# Swapping side chains on a minibinder for bleomycin resistance protein

The target was bleomycin resistance protein from Bacteroidota.

Target sequence: MLTAVNPKLPMRKAAITKRYYIEQLGFSLLSDYGKYLIFGKDEVEIHFFEFKDLDPHENYGQVYLRTDDIDGLYQSFLSSGVAIHPSAPLQTKPWGQREFSLLDPDYNLLTFGQAVV

Starting binder sequence: MSERQRRAERVIRRVLRAVEFLKRQGVHSREAQDLLLAELAALAEFFGNGEEIAEYFRQQVRDLVKNPTVSNFLYLQSQVNSLIDSAREVVA

Here is the predicted structure of the unmutated complex.
Amino acid sequence: MLTAVNPKLPMRKAAITKRYYIEQLGFSLLSDYGKYLIFGKDEVEIHFFEFKDLDPHENYGQVYLRTDDIDGLYQSFLSSGVAIHPSAPLQTKPWGQREFSLLDPDYNLLTFGQAVV
Amino acid sequence: MSERQRRAERVIRRVLRAVEFLKRQGVHSREAQDLLLAELAALAEFFGNGEEIAEYFRQQVRDLVKNPTVSNFLYLQSQVNSLIDSAREVVA
């Protein structure tokens, strides 16, 4: 029985990633190995590996995060000054998924989603 | 699995291949754009508002062509995958 999966995303500078995920997105730092970080928020865990030479304009790093209160999450991010992807504001898509997206400091794409009844 | 579910899975596979074709050919390929939009329209037919969904993706492809960054391609791919997940729920 598989019990979990955790995304691993690239980061150029651990200090920048820590500041962004802790202070703006409200993650907790679970482990700091210098070139590898583990963040948690609620039931989710995201890992970061150092990739100093990453070209952020060529970064294919992405995750889809499901939430049970996307409107509350969106408001908490706006209150923290989080920049939402300008093409991906919070909206209900015509197929019934409510979503928004953001780019982190290394241009990893985070999409947050909730099925609308 | 029902016949409707099997039919949807065949369309989903074509959509996924069409996304990969667009990636390989480049986002400016009219052939790849048209194929992806045709397969997305076919998938959208499983929904009650299929034309609204098809129009949404016509606009998304136009926007990608206008600003063809990796991040914008990934956003299109994310939207396609979101539609696929919803289609599986609709036909379940």
């Amino acid at each position: 029985m598989l019990t979990a999966v955790n995304p691993k995303l690239p980061m150029r500078k651990a200090a920048i990633t820590k500041r962004y995920y802790i202070e703006q997105l409200g993650f907790s730092l679970l482990s700091d190995y210098g070139k590898y970080l583990i963040f948690g928020k609620d039931e989710v865990e995201i890992h970061f590996f150092e990739f100093k030479d990453l070209d952020p304009h060529e970064n294919y790093g992405q995750v889809y995060l499901r939430t049970d209160d996307i409107d509350g999450l969106y408001q908490s991010f706006l209150s923290s000054g989080v920049a939402i992807h300008p093409s991906a504001p919070l909206q209900t898509k015509p197929w019934g998924q409510r979503e928004f997206s953001l780019l982190d400091p290394d241009y990893n794409l985070l999409t947050f989603g909730q099925a609308v009844v | 699995m029902s016949e409707r579910q099997r039919r949807a899975e065949r369309v989903i596979r074509r959509v996924l291949r069409a996304v990969e074709f667009l990636k390989r050919q480049g986002v400016h390929s009219r052939e790849a754009q048209d194929l992806l939009l045709a397969e997305l329209a076919a998938l959208a037919e499983f929904f009650g508002n299929g034309e609204e969904i098809a129009e949404y993706f016509r606009q998304q492809v136009r926007d990608l062509v206008k600003n063809p960054t990796v991040s914008n391609f990934l956003y299109l791919q994310s939207q396609v995958n979101s539609l696929i997940d919803s289609a599986r729920e609709v036909v379940a």

Every structure and binding effect described here was computed rather than measured.

## 1. p.Gln79Met

The first variant tried p.Gln79Met; predicted binding held about steady, so the starting design remained the current lead. On the binder's fourth helix, methionine still touched target Trp95 and Glu99 but lacked glutamine's hydrogen bonds to Lys93 and Glu99. Binder Tyr56 and Tyr75 also lost their bonds to target Lys93, suggesting that this polar network was replaceable.

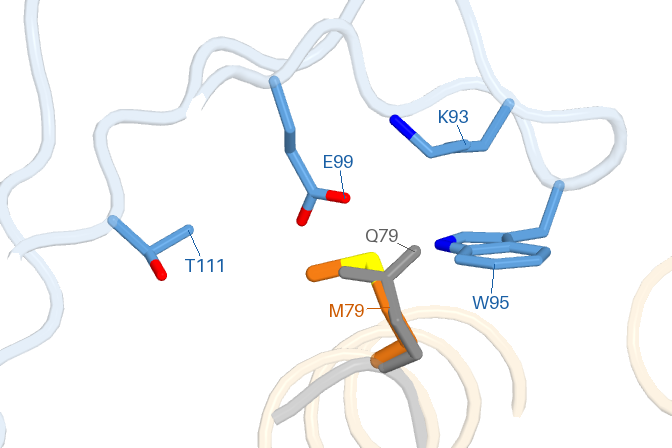
p.Gln79Met, with the old side chain gray, the new one orange, and target Lys93, Trp95 and Glu99 blue. Throughout, dashed lines are the polar contacts of just the one model drawn; the text counts only contacts that most of the models share.

## 2. p.Phe47Met

With p.Phe47Met, predicted binding suffered badly. This binder loop's phenylalanine had rested against target Trp95, whereas methionine only grazed it. A flexible chain probably covered the flat indole ring less well, and Phe47 stayed.

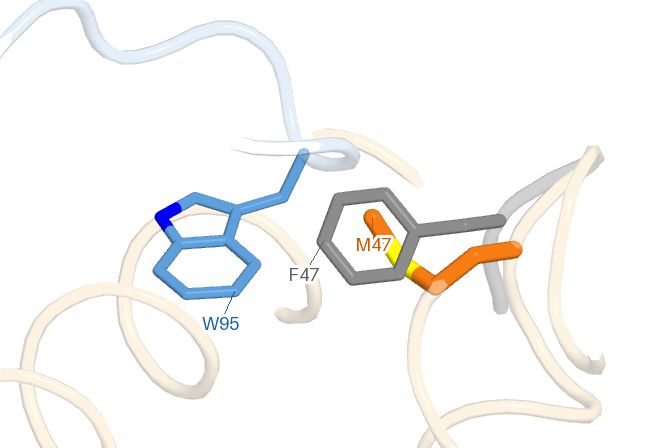
p.Phe47Met beside target Trp95.

## 3. p.Lys23Ile

The swap p.Lys23Ile made modelled binding weaker and was dropped. Lysine had reached from the binder's first helix to target Tyr60. Isoleucine found no lasting contact, perhaps because it was too short.

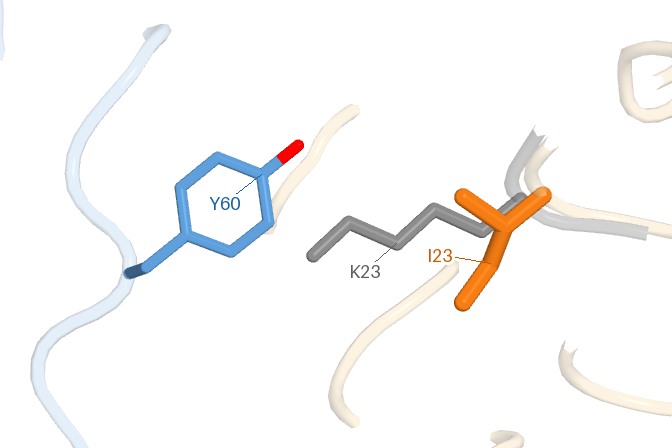
p.Lys23Ile with target Tyr60.

## 4. p.Tyr75Met

Taken on its own, p.Tyr75Met appeared roughly neutral in the predictions and was not kept. The fourth-helix tyrosine had touched target Ala88 and hydrogen-bonded to Lys93; methionine leaned on target His85 instead. Binder Gln79 also lost its bond to target Lys93, again at little apparent cost.

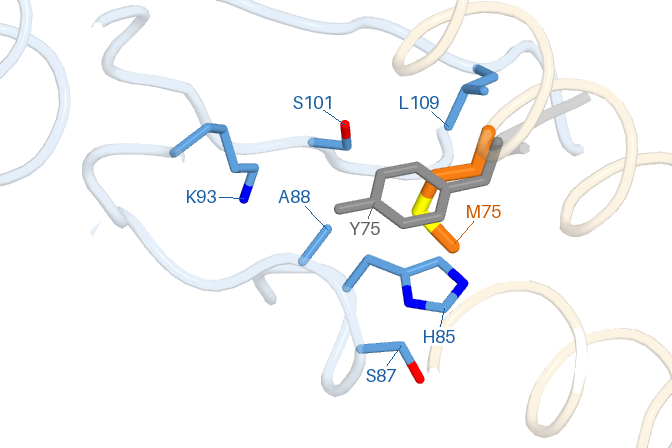
p.Tyr75Met among target His85, Ala88 and Lys93.

## 5. p.Leu74Tyr, p.Ser78Ala, p.Gln79Ser, p.Ser86Ile

This variant tried p.Leu74Tyr, p.Ser78Ala, p.Gln79Ser and p.Ser86Ile along the fourth helix; predicted binding dropped sharply, and the set was discarded.

Binder Tyr74 spread beyond target Tyr60 to Asn59 and Gln62, Ala78 only brushed target Thr111, and Ser79 lacked glutamine's hydrogen bonds. Binder Ser79 and Ile86 still met target Trp95. Elsewhere, bonds formed to target His85 and Ser87, while binder Lys23 left target Tyr60. The bulky tyrosine may have shifted the fit, but no swap could be blamed alone.

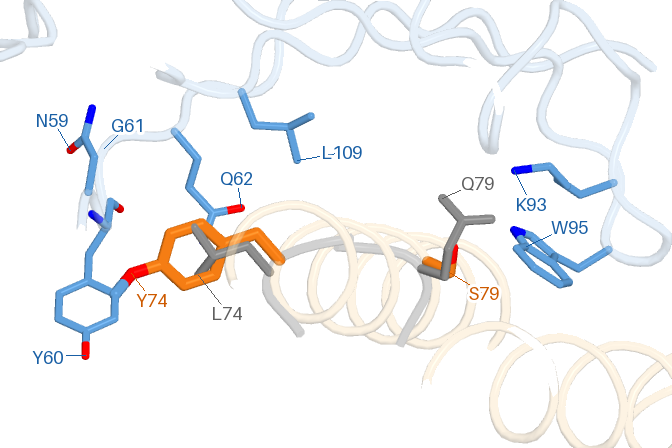
p.Leu74Tyr and p.Gln79Ser with target Asn59, Tyr60, Gln62, Lys93 and Trp95.

## 6. p.Tyr56Ile

As for p.Tyr56Ile, predicted binding suffered heavily, and the swap was rejected. The third-helix tyrosine had lain against target Lys93, Pro94 and Trp95, hydrogen-bonding to the lysine. With isoleucine, the binder could not be placed reliably, so loss of the ring's broad packing was only a plausible explanation.

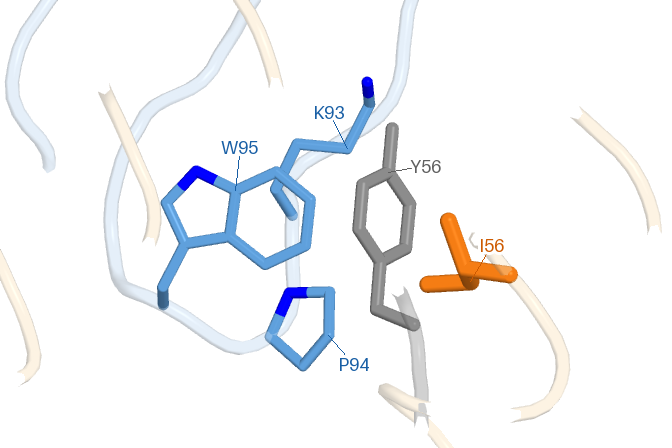
p.Tyr56Ile with target Lys93, Pro94 and Trp95.

## 7. p.Asp85Arg

The swap p.Asp85Arg made predicted binding stronger, and this variant became the current lead. On the fourth helix, aspartate had formed a salt bridge with target Arg66; arginine packed against that residue, bringing like charges together. Arginines can stack their flat ends despite the repulsion, which may have helped, though charge alone would have suggested the opposite outcome.

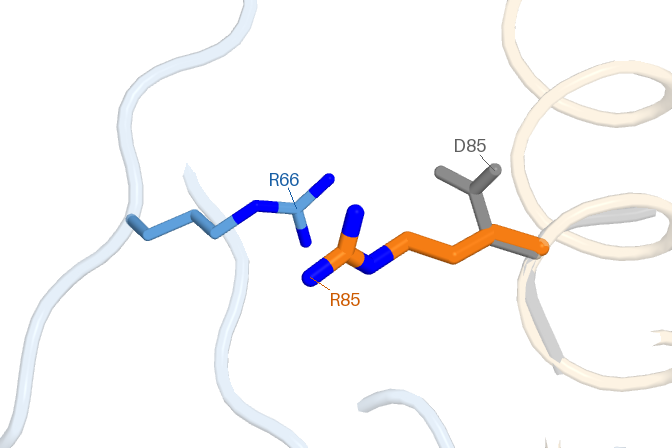
p.Asp85Arg beside target Arg66.

## 8. p.Ser82Ala

By itself, p.Ser82Ala appeared to disfavor binding strongly in the model, so serine stayed. Its hydroxyl had hydrogen-bonded from the fourth helix to target Trp95 and Glu99; alanine kept only the tryptophan packing. Binder Phe47 and Ile53 came off target Trp95, and binder Lys23 off target Tyr60, while new bonds formed to target Ser87. The hydroxyl probably helped hold the interface in register.

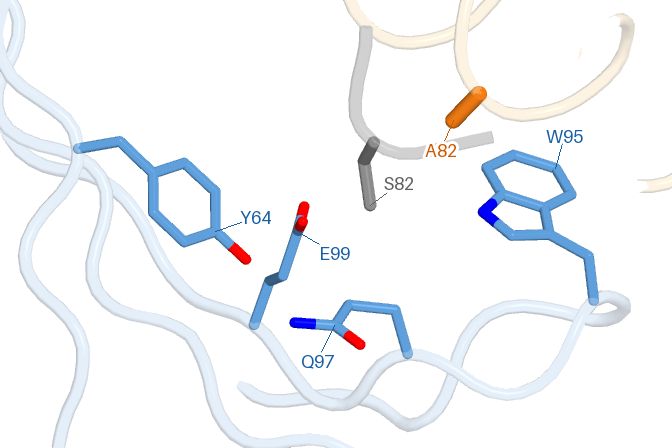
p.Ser82Ala with target Tyr64, Trp95, Gln97 and Glu99.

## 9. p.Tyr56Arg, p.Gln77Arg, p.Ser78Lys, p.Leu83His

Next came p.Tyr56Arg, p.Gln77Arg, p.Ser78Lys and p.Leu83His; computed binding fell steeply, and none was kept. Binder Tyr56 and Leu83 had pressed on target Trp95, Gln77 had bonded to target Gln62, and Ser78 had skimmed the surface. Burying several long, charged side chains may have been costly, but no dependable structure emerged to show it.

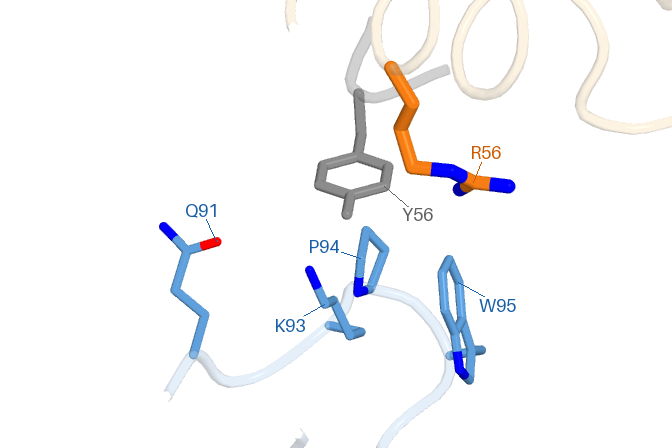
p.Tyr56Arg with target Lys93, Pro94 and Trp95.

## 10. p.Ser86Pro

In the case of p.Ser86Pro, predicted binding suffered greatly, and the current lead stood. Position 86 lost touch with target Trp95, as did binder Phe47 and Ile53, and binder Lys23 left target Tyr60. Proline cannot donate a backbone hydrogen bond and probably distorted the fourth helix.

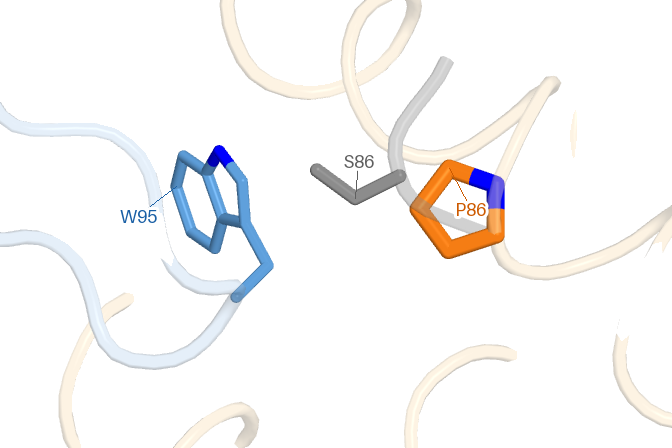
p.Ser86Pro with target Trp95.

## 11. p.Lys23Thr, p.Phe47Leu, p.Arg85Ala, p.Ser86Val

Together, p.Lys23Thr, p.Phe47Leu, p.Arg85Ala and p.Ser86Val made modelled binding much weaker and were dropped. Binder Leu47 and Val86 preserved packing against target Trp95, but the shorter Thr23 and Ala85 no longer held target Tyr60 and Arg66, respectively. Binder Gln77 also lost its bond to target Gln62. Lost reach was a plausible cause, though the effects could not be separated.

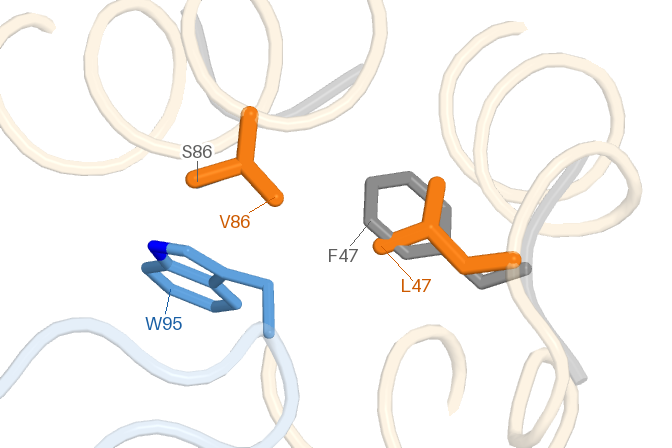
p.Ser86Val and p.Phe47Leu around target Trp95.

## 12. p.Leu74Val

Taken alone, p.Leu74Val appeared to favor binding in the predictions, and it joined Arg85 in the current lead. Leucine had touched target Tyr60; valine met Gln62 and Leu109 as well. Binder Phe73 also gained contact with target Tyr60, and binder Tyr75 with target Leu109. The smaller hydrophobic side chain may have let the fourth helix settle closer.

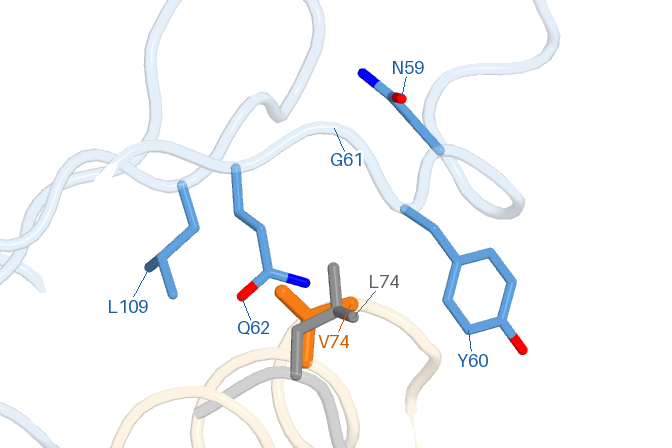
p.Leu74Val among target Tyr60, Gln62 and Leu109.

## 13. p.Phe73Ser

This variant tried p.Phe73Ser; predicted binding dropped, so phenylalanine stayed. Serine could not maintain the ring's contact with target Tyr60. Binder Lys23 left that tyrosine too, and binder Gln77 lost its bond to target Gln62, suggesting that the aromatic packing steadied neighboring contacts.

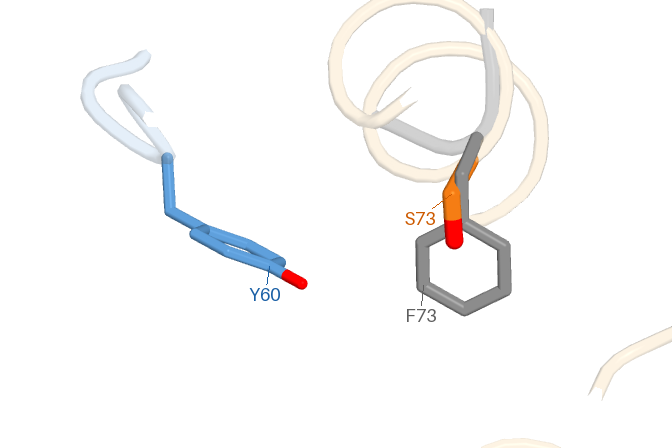
p.Phe73Ser with target Tyr60.

## 14. p.Leu16Lys, p.Gly48Pro, p.Ser86Thr, p.Glu89Ala

With p.Leu16Lys, p.Gly48Pro, p.Ser86Thr and p.Glu89Ala, predicted binding improved, and all four entered the current lead. Only position 86 steadily touched the target, with threonine meeting Trp95 as serine had. Binder Tyr75 lost contact with target Ser101, and binder Gln79 its bond to target Glu99.

These contacts did not explain the gain. Proline might have stiffened the binder loop beside Phe47, but no individual swap could take credit.

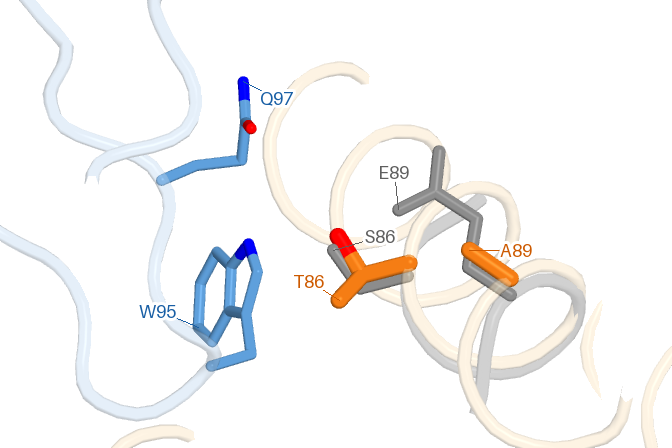
p.Ser86Thr and p.Glu89Ala with target Trp95 and Gln97.

## 15. p.Ile53Met, p.Tyr56Gln, p.Phe57Lys, p.Arg85His

Combining p.Ile53Met, p.Tyr56Gln, p.Phe57Lys and p.Arg85His made computed binding far weaker, leaving the current lead unchanged. The new third-helix residues all still touched target Trp95, but Met53 lost target Pro94 and Gln56 lost target Lys93. Binder His85 hydrogen-bonded to target Arg66, and Gln79 regained its bond to target Glu99. Those bonds perhaps could not offset trading aromatic rings for flexible polar chains.

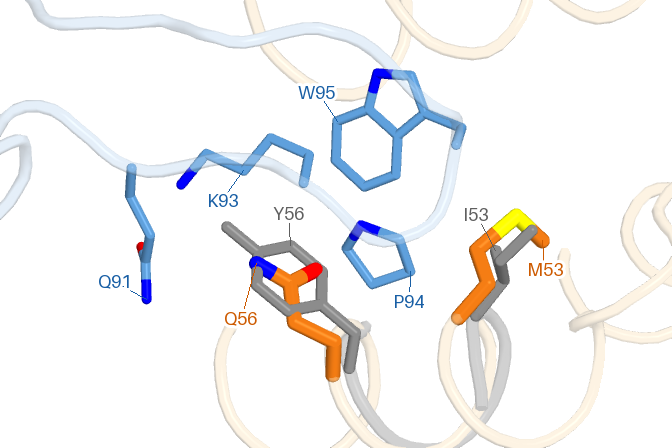
p.Tyr56Gln and p.Ile53Met with target Lys93, Pro94 and Trp95.

## 16. p.Ser71Phe, p.Phe73Met, p.Tyr75Lys, p.Arg85Gln

Taken as a group, p.Ser71Phe, p.Phe73Met, p.Tyr75Lys and p.Arg85Gln appeared to disfavor modelled binding strongly and were discarded. Binder Phe71 added contact with target His85, but Met73 and Gln85 scarcely reached target Tyr60 and Arg66, respectively. Binder Lys75 exchanged tyrosine's contacts for a bond to the backbone of target Ser87. Thinner packing along the fourth helix may have been responsible.

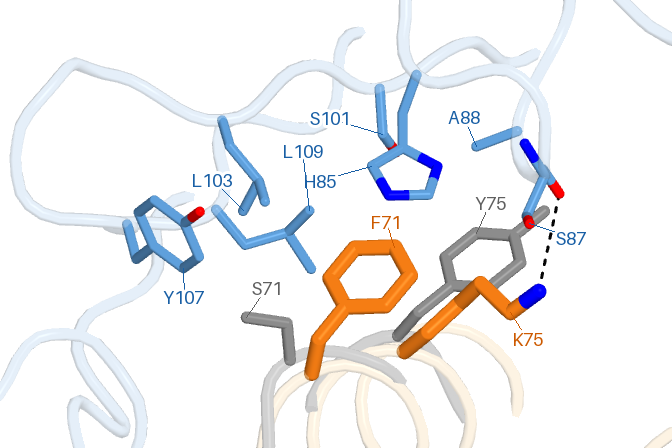
p.Tyr75Lys and p.Ser71Phe among target His85, Ser87, Ala88, Leu103 and Leu109.

## 17. p.Asn49Val, p.Val70Lys, p.Val74Leu, p.Gln79His

This variant tried p.Asn49Val, p.Val70Lys, p.Val74Leu and p.Gln79His; predicted binding fell sharply, and the set was rejected.

Binder Lys70 gained a salt bridge to target Glu58 and a hydrogen bond to Tyr60. However, the loop's Val49 could not reproduce asparagine's bond to the backbone of target Pro94, and binder His79 touched target Lys93 without bonding. Restoring binder Leu74 gave up target Gln62 and Leu109, while binder Phe73 left target Tyr60. That reversal probably contributed, given valine's earlier advantage.

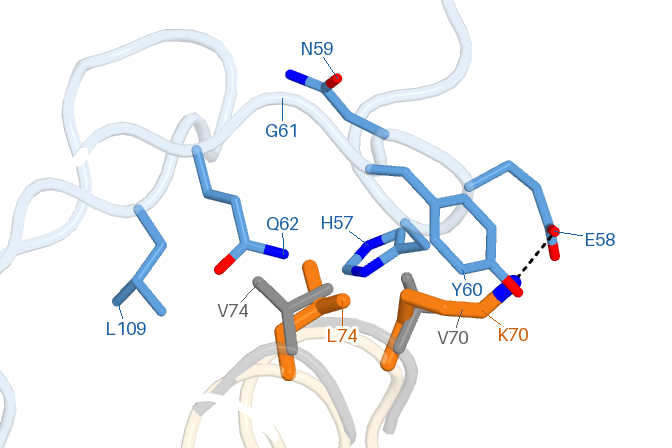
p.Val70Lys and p.Val74Leu with target Glu58, Tyr60, Gln62 and Leu109.

## What this target wants

The best design was variant 14, predicted to bind far better than the start through a confidently modelled interface. It carried p.Leu16Lys, p.Gly48Pro, p.Leu74Val, p.Asp85Arg, p.Ser86Thr and p.Glu89Ala.

Final binder sequence: MSERQRRAERVIRRVKRAVEFLKRQGVHSREAQDLLLAELAALAEFFPNGEEIAEYFRQQVRDLVKNPTVSNFVYLQSQVNSLIRTARAVVA

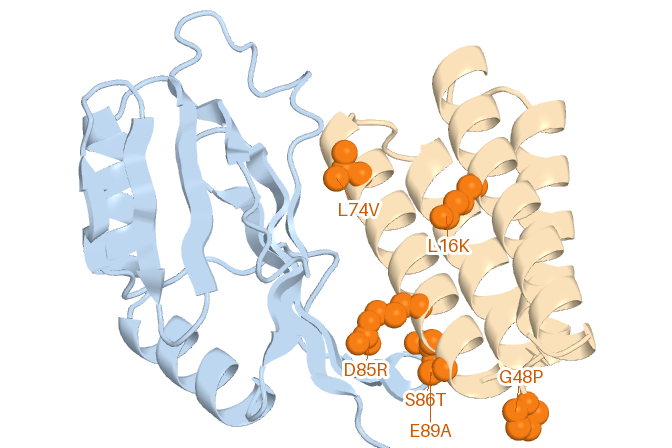
The final complex, with the target pale blue, the binder pale orange, and side chains that differ from the start as orange spheres.

The predictions favored surrounding target Trp95 with binder aromatics at 47 and 56, alongside Ile53, Phe57 and Leu83, with a hydrogen-bonding serine at 82 and serine or threonine at 86. Around target Tyr60, they favored the binder's long Lys23, aromatic Phe73 and compact Val74. Opposite target Arg66, they preferred arginine to aspartate at 85.

Binder positions 75 and 79 each tolerated methionine, so their hydrogen bonds seemed negotiable. The changes to avoid, according to the predictions, were removing the rings at 47, 56 or 73, deleting the hydroxyl at 82, and putting proline into the helix at 86.